# Designing a nanobody against a DUF3343 domain protein

Our target is a DUF3343 domain-containing protein from a Christensenellaceae bacterium, possibly just one domain of it. The site combines a helical face, carrying charged and aromatic side chains, with neighboring strands and loops.

The target sequence: MKEELSLVIAFDATSDAFAAEDVFRQNGLSGRLIPLPESISAGCGLAWRAESNLEKELTDALKSIDITSAHIYYLIL

The starting nanobody: EVQLVESGGGLVQAGESLRLSCAASGSGSSMDISGWYRQPPGKQREGVAAILASDQAFYAESVKGRFAISKANAKNTVYLQMNSLRPEDTAVYYCKVDTDRGEYWGQGTQVTVSS

This is the structural model for those sequences.
Amino acid sequence: MKEELSLVIAFDATSDAFAAEDVFRQNGLSGRLIPLPESISAGCGLAWRAESNLEKELTDALKSIDITSAHIYYLIL
Amino acid sequence: EVQLVESGGGLVQAGESLRLSCAASGSGSSMDISGWYRQPPGKQREGVAAILASDQAFYAESVKGRFAISKANAKNTVYLQMNSLRPEDTAVYYCKVDTDRGEYWGQGTQVTVSS
Repeated sequence: MKEELSLVIAFDATSDAFAAEDVFRQNGLSGRLIPLPESISAGCGLAWRAESNLEKELTDALKSIDITSAHIYYLIL
Repeated sequence: EVQLVESGGGLVQAGESLRLSCAASGSGSSMDISGWYRQPPGKQREGVAAILASDQAFYAESVKGRFAISKANAKNTVYLQMNSLRPEDTAVYYCKVDTDRGEYWGQGTQVTVSS
């Protein structure tokens, strides 16, 4: 991955990470799963990496499938 | 450039097992996440299992306890052991690998589970 400011979503459960990926792709939202960055100490070991300007779109998609345990970070990756 | 080739699909009866293989070639890159996805007939593709370079594995709730993901690093191959198959497991199964150069998908292999 190239080094740039990224939006990173950490999930409490693995099932949330897969469900999130499914809904993001269904809604045409760019991004991909990554291993949870070491700088994030809480989460299931999978995270979603996206462009830093997509927070609202991504959070709206998560709400549509009732995921409320996601945590958002902005990181240089 | 990474190329992925799935194999091991087929027609089986409910309760039987299959083992899928995904052979990666052309690699010189680390595989950060390797995973299996499936697209059931008339439905959207969904995640099934993933395994990290550390060997930590993750599963969709619908397959926990029945499916096991593993890898053989010396062979650049990822496996999905599918036990206690049900008709609802019928789908085209896709391998995906995430590397430092991007994500790569295989062509898919059909798994059909009859009652």

Every structure here is a model, and every gain, loss or lack of change is a computed estimate rather than a measurement. Numbering runs sequentially along each chain, without an antibody scheme.

At the outset, the nanobody's CDR1 and CDR2 loops lie against the target's Leu33 to Pro35, Phe18 and Leu46, while its CDR3 forms salt bridges to the target's Glu21 and Arg25. Mutations are always in the nanobody, and each mutant is built on, and compared with, the best design so far.

1. We begin in CDR3 with glycine in place of Asp100, which is computed to be favorable. The aspartate only grazes the target's Met1, whereas the glycine backbone hydrogen-bonds to the target's Arg32. Glycine's flexibility may let the loop settle there, although the nanobody's Ile33 loses its packing. We keep Gly100.

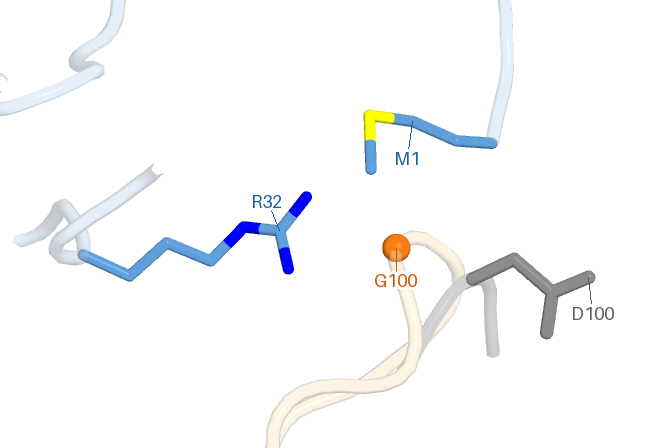
Glycine in place of Asp100 near the target's Met1 and Arg32, with the old side chain gray, the new residue orange and the target's residues blue. Dashes in these pictures mark polar contacts in a single prediction; some don't hold up in repeat predictions, and the text doesn't count them.

2. Next come threonine in place of Gly28, asparagine in place of Ser54, valine in place of Phe58 and threonine in place of Asp98. The combination is computed to be unfavorable. Positions 28 and 54 stay off the interface. Val58 retains the target's Thr14 and Leu46 but loses Phe18 and Gly45, and Thr98 merely rests against the target's Arg32, where aspartate forms a salt bridge. Either loss could contribute.

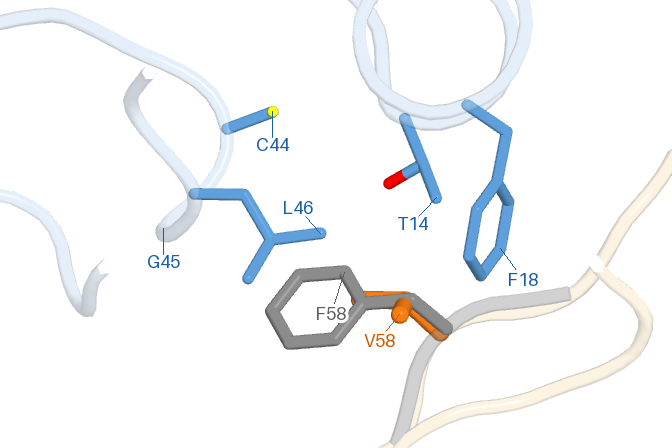
Valine in place of Phe58, with the target's Thr14, Phe18, Gly45 and Leu46.

3. Arginine in place of Asp98 is computed to be strongly unfavorable. No reliable complex emerges, plausibly because a positive side chain now faces the target's Arg32, the aspartate's former partner.

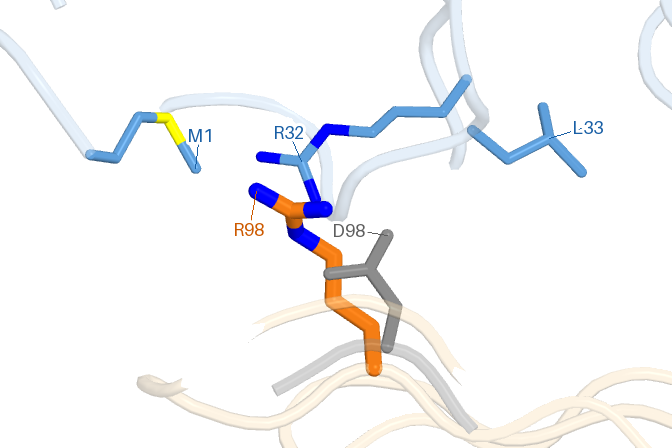
Arginine in place of Asp98, overlaid on the earlier design's pose near the target's Arg32 and Leu33.

4. In CDR2, arginine in place of Tyr59 is computed to be neutral. Both side chains only brush the target's Thr14 and Phe18, so little seems to be at stake. Tyr59 stays.

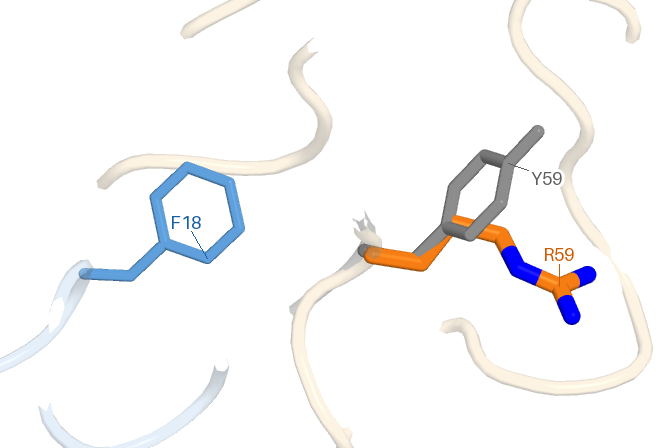
Arginine in place of Tyr59, near the target's Phe18.

5. With leucine in place of Phe58, the computed effect is favorable. Leucine gives up the target's Phe18 but holds Thr14, Gly45 and Leu46. The nanobody's Asp32 and Ile33 gain packing along the target's Leu33 to Pro35, while its Gly47, Ala50 and Leu52 lose contacts. A smaller hydrophobic residue may fit better, but the second mutant shows the same shifts, so they alone do not explain the gain. Leu58 joins Gly100.

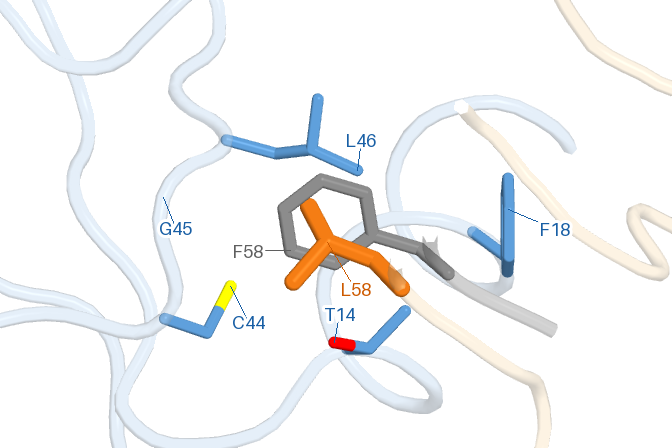
Leucine in place of Phe58, among the target's Thr14, Phe18, Gly45 and Leu46.

6. Aspartate in place of Glu103, in CDR3, is computed to be unfavorable. Both acids pair with the target's Arg25 and sit near its like-charged Glu21. Perhaps the shorter side chain maintains that bridge by tugging the nanobody, whose Asp32 loses the target's Pro35 and whose Leu58 loses Thr14.

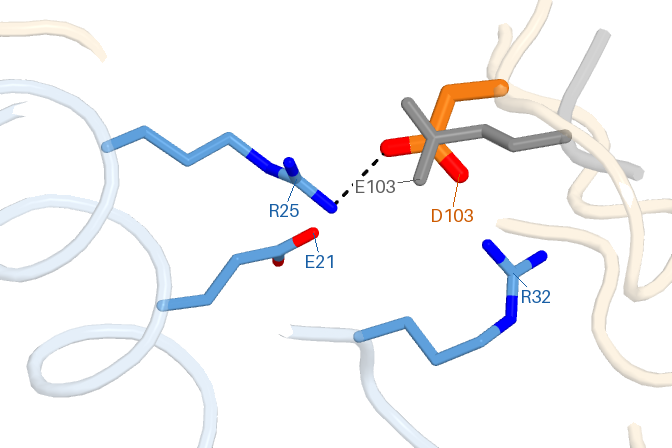
Aspartate in place of Glu103, with the target's Glu21, Arg25 and Arg32.

7. For valine in place of Gly28, the computed result is essentially no change. Neither residue at this CDR1 position makes lasting contact with the target, and we stay with glycine.

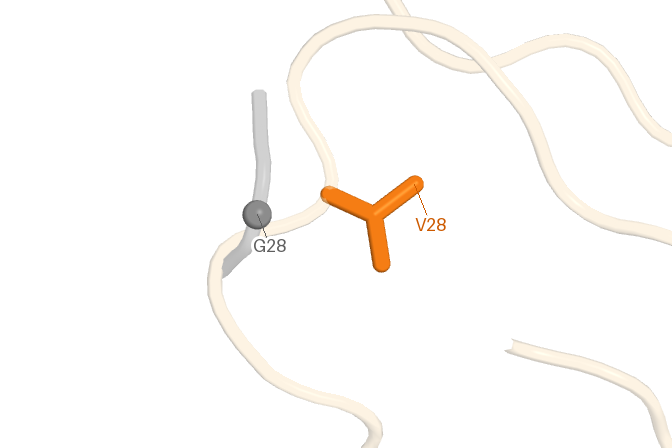
Valine in place of Gly28, with no target residue close enough to draw.

8. Tyrosine in place of Leu52, in CDR2, is computed to be highly unfavorable. Leucine here lies just at the edge of the target's Gly45 and Leu46, and the mutant has no dependable binding pose. A light contact need not mean spare room, and the rigid ring may not fit.

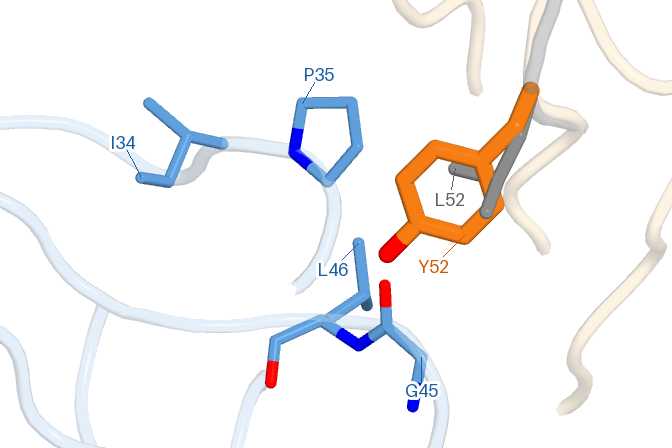
Tyrosine in place of Leu52, overlaid on the earlier design's pose near the target's Ile34, Pro35, Gly45 and Leu46.

9. Now take isoleucine in place of Gly28, tyrosine in place of Ser30, methionine in place of Ser34 and threonine in place of Asp98. Together they are computed to be neutral, and none is kept. The CDR1 positions make no stable contacts before or after. Thr98 gives up the salt bridge and only skims the target's Arg32 and Leu33, so that bridge is either dispensable here or offset by the other mutations.

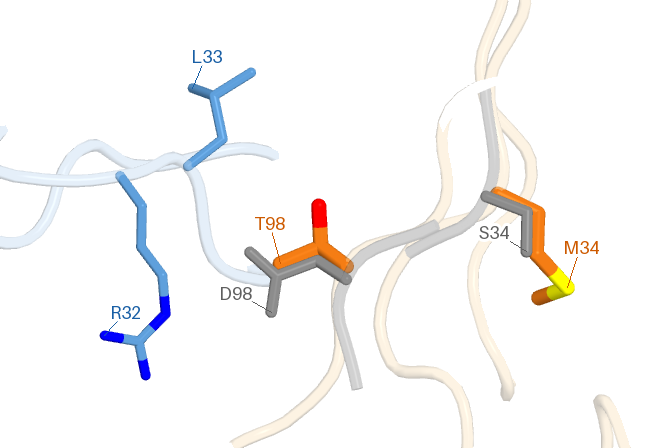
Threonine in place of Asp98 and methionine in place of Ser34, with the target's Arg32 and Leu33.

10. This mutant has threonine in place of Ile33, isoleucine in place of Leu58, aspartate in place of Tyr59 and arginine in place of Glu103. It is computed to be very unfavorable. With no trustworthy pose, we can only infer causes: threonine offers less hydrophobic surface to the target's Leu33 to Pro35, and Arg103 would repel the target's Arg25.

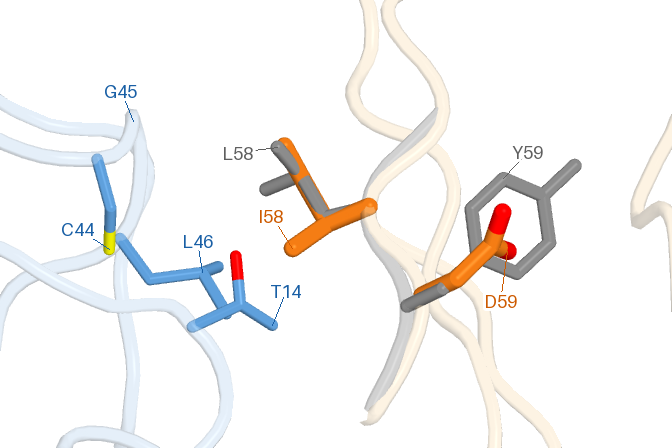
Isoleucine in place of Leu58 and aspartate in place of Tyr59, overlaid on the earlier design's pose near the target's Thr14, Gly45 and Leu46.

11. Asparagine in place of Asp32, proline in place of Ile33, proline in place of Ala50 and phenylalanine in place of Leu58 are together computed to be strongly unfavorable. The complex cannot be modelled with confidence. Prolines restrict the backbone and might distort the surface facing the target's Pro35 and Phe18, though no mutation is isolated.

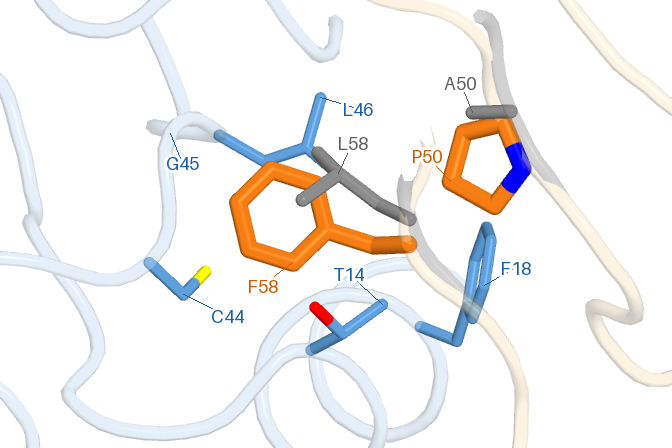
Phenylalanine in place of Leu58 and proline in place of Ala50, overlaid on the earlier design's pose near the target's Thr14, Phe18 and Leu46.

12. Isoleucine in place of Asp32, in CDR1, makes no appreciable computed difference. Either side chain leans on the target's Pro35, suggesting that this contact does not depend on charge. Asp32 remains.

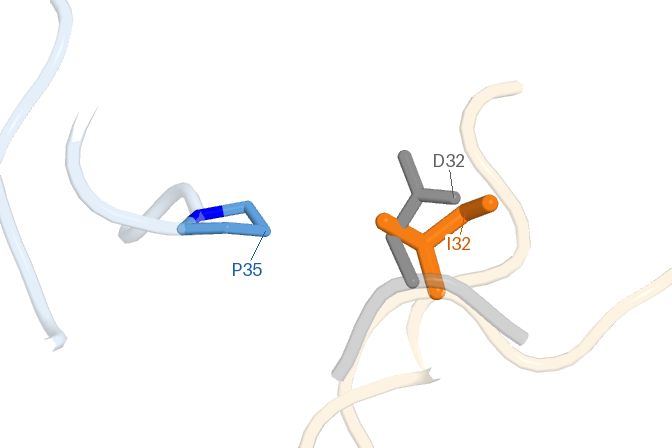
Isoleucine in place of Asp32, beside the target's Pro35.

13. Here we have glutamate in place of Ser30, methionine in place of Ser34, asparagine in place of Tyr59 and alanine in place of Gly102. The set is computed to be favorable. Positions 30 and 34 remain out of contact, while Asn59 and Ala102 only graze the target's Thr14 and Arg32, respectively. The gain may be indirect: the framework's Glu61 now hydrogen-bonds to the side chain and backbone of the target's Ser15, although Leu58 loses the target's Thr14. We cannot credit any one mutation, and all four carry forward.

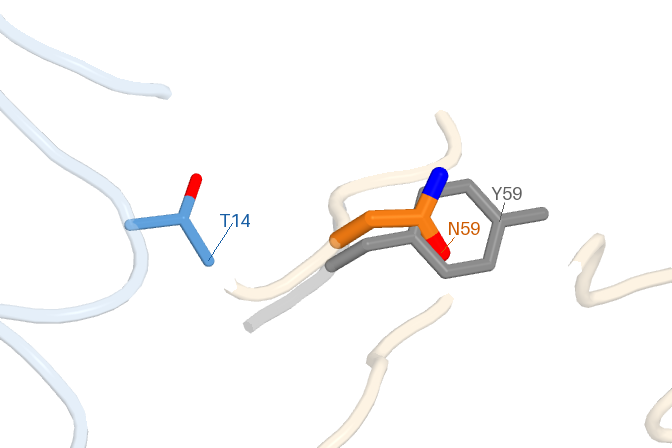
Asparagine in place of Tyr59, near the target's Thr14.

14. On this background, arginine in place of Asp98 is computed to be sharply unfavorable. This time we can see a pose. Arg98 hydrogen-bonds to the backbone of the target's Leu33 but presses against its Arg32, so an attraction presumably becomes a repulsion that the new bond cannot repay.

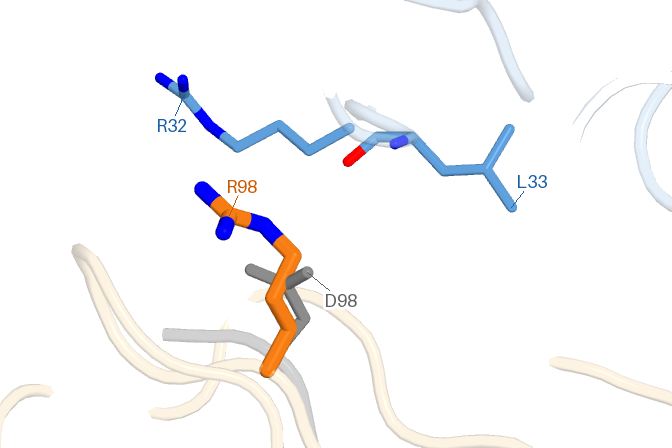
Arginine in place of Asp98, with the target's Arg32 and Leu33.

15. When serine goes in place of Lys96 in CDR3, the computed effect is unfavorable. Lysine forms a salt bridge with the target's Glu21, while the short, uncharged serine makes no lasting contact. The nanobody's Glu61 also loses the target's Ser15, and a regained bond from Gly100 to the target's Arg32 apparently does not compensate.

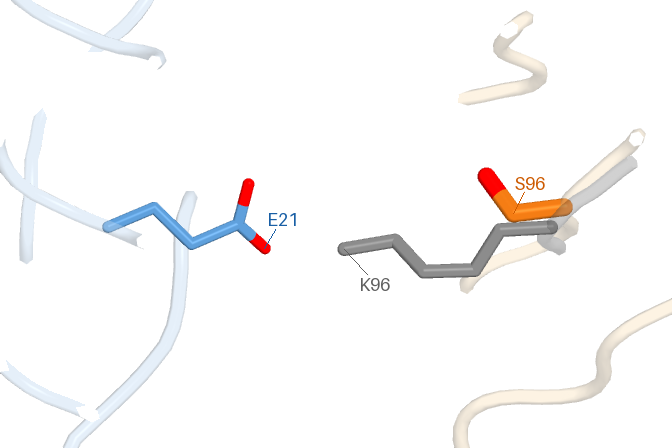
Serine in place of Lys96, with the target's Glu21.

16. Consider tryptophan in place of Asp32, phenylalanine in place of Ile33, histidine in place of Leu52 and glutamine in place of Arg101. This mutant is computed to be very unfavorable. Trp32 gains packing on the target's Ile34 and Pro35, the other mutated positions keep their partners, and the framework's Ala60 loses the target's Phe18. These contacts do not account for so large a drop, though the rings may crowd around Pro35.

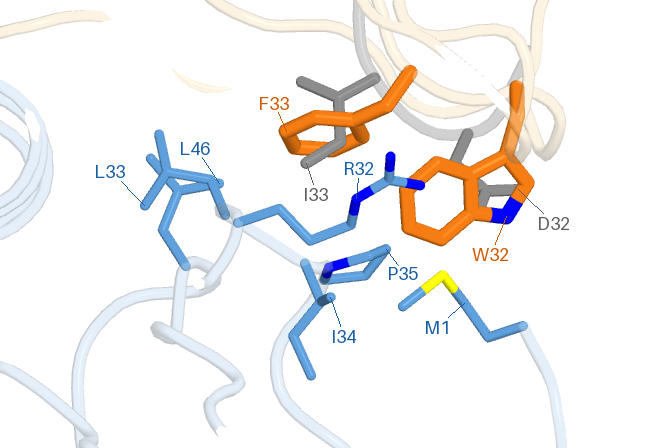
Phenylalanine in place of Ile33 and tryptophan in place of Asp32, with the target's Leu33, Ile34, Pro35 and Leu46.

17. Serine in place of Ala53, tyrosine in place of Asn59, threonine in place of Asp98 and isoleucine in place of Thr99 are jointly computed to be unfavorable. Positions 53 and 99 stay clear of the target, and position 59 still just brushes its Thr14. The salt bridge from position 98 disappears, the nanobody's Arg101 approaches the target's like-charged Arg32, and Glu61 releases the target's Ser15. Those changes probably outweigh contacts regained by Leu58 and Gly100.

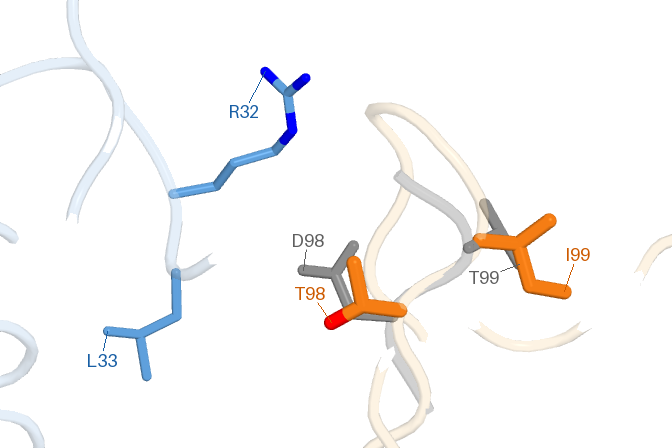
Threonine in place of Asp98 and isoleucine in place of Thr99, with the target's Arg32 and Leu33.

The best design overall is mutant 13, carrying Glu30, Met34, Leu58, Asn59, Gly100 and Ala102. It is computed to be far more favorable than the start, with a confidently predicted interface.

Its sequence: EVQLVESGGGLVQAGESLRLSCAASGSGSEMDIMGWYRQPPGKQREGVAAILASDQALNAESVKGRFAISKANAKNTVYLQMNSLRPEDTAVYYCKVDTGRAEYWGQGTQVTVSS

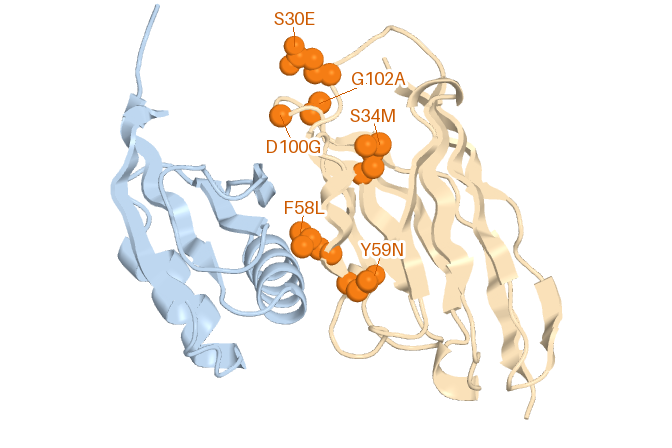
The whole final complex, with the target pale blue, the nanobody pale orange and side chains that differ from the start as orange spheres.

So what does this target want? The predictions favor complementary charges in CDR3: Lys96 for the target's Glu21, Asp98 for its Arg32, and glutamate rather than the shorter aspartate at 103 for its Arg25. They prefer glycine to aspartate at 100. They also favor moderately sized aliphatic side chains, with Ile33 and Leu52 around the target's Pro35, and Leu58 against its Gly45 and Leu46. The framework completes the modelled interface: Tyr37 and Ala60 cover the target's Phe18, while Tyr37, Gln44 and Glu61 hydrogen-bond to its Glu21, Gln26 and Ser15, respectively.

Positions 28, 32 and 59 tolerate the single substitutions tried. The predictions argue against arginine at 98, tyrosine at 52 and giving up the lysine at 96, and, less certainly, against prolines or clustered aromatic rings where CDR1 and CDR2 meet the target.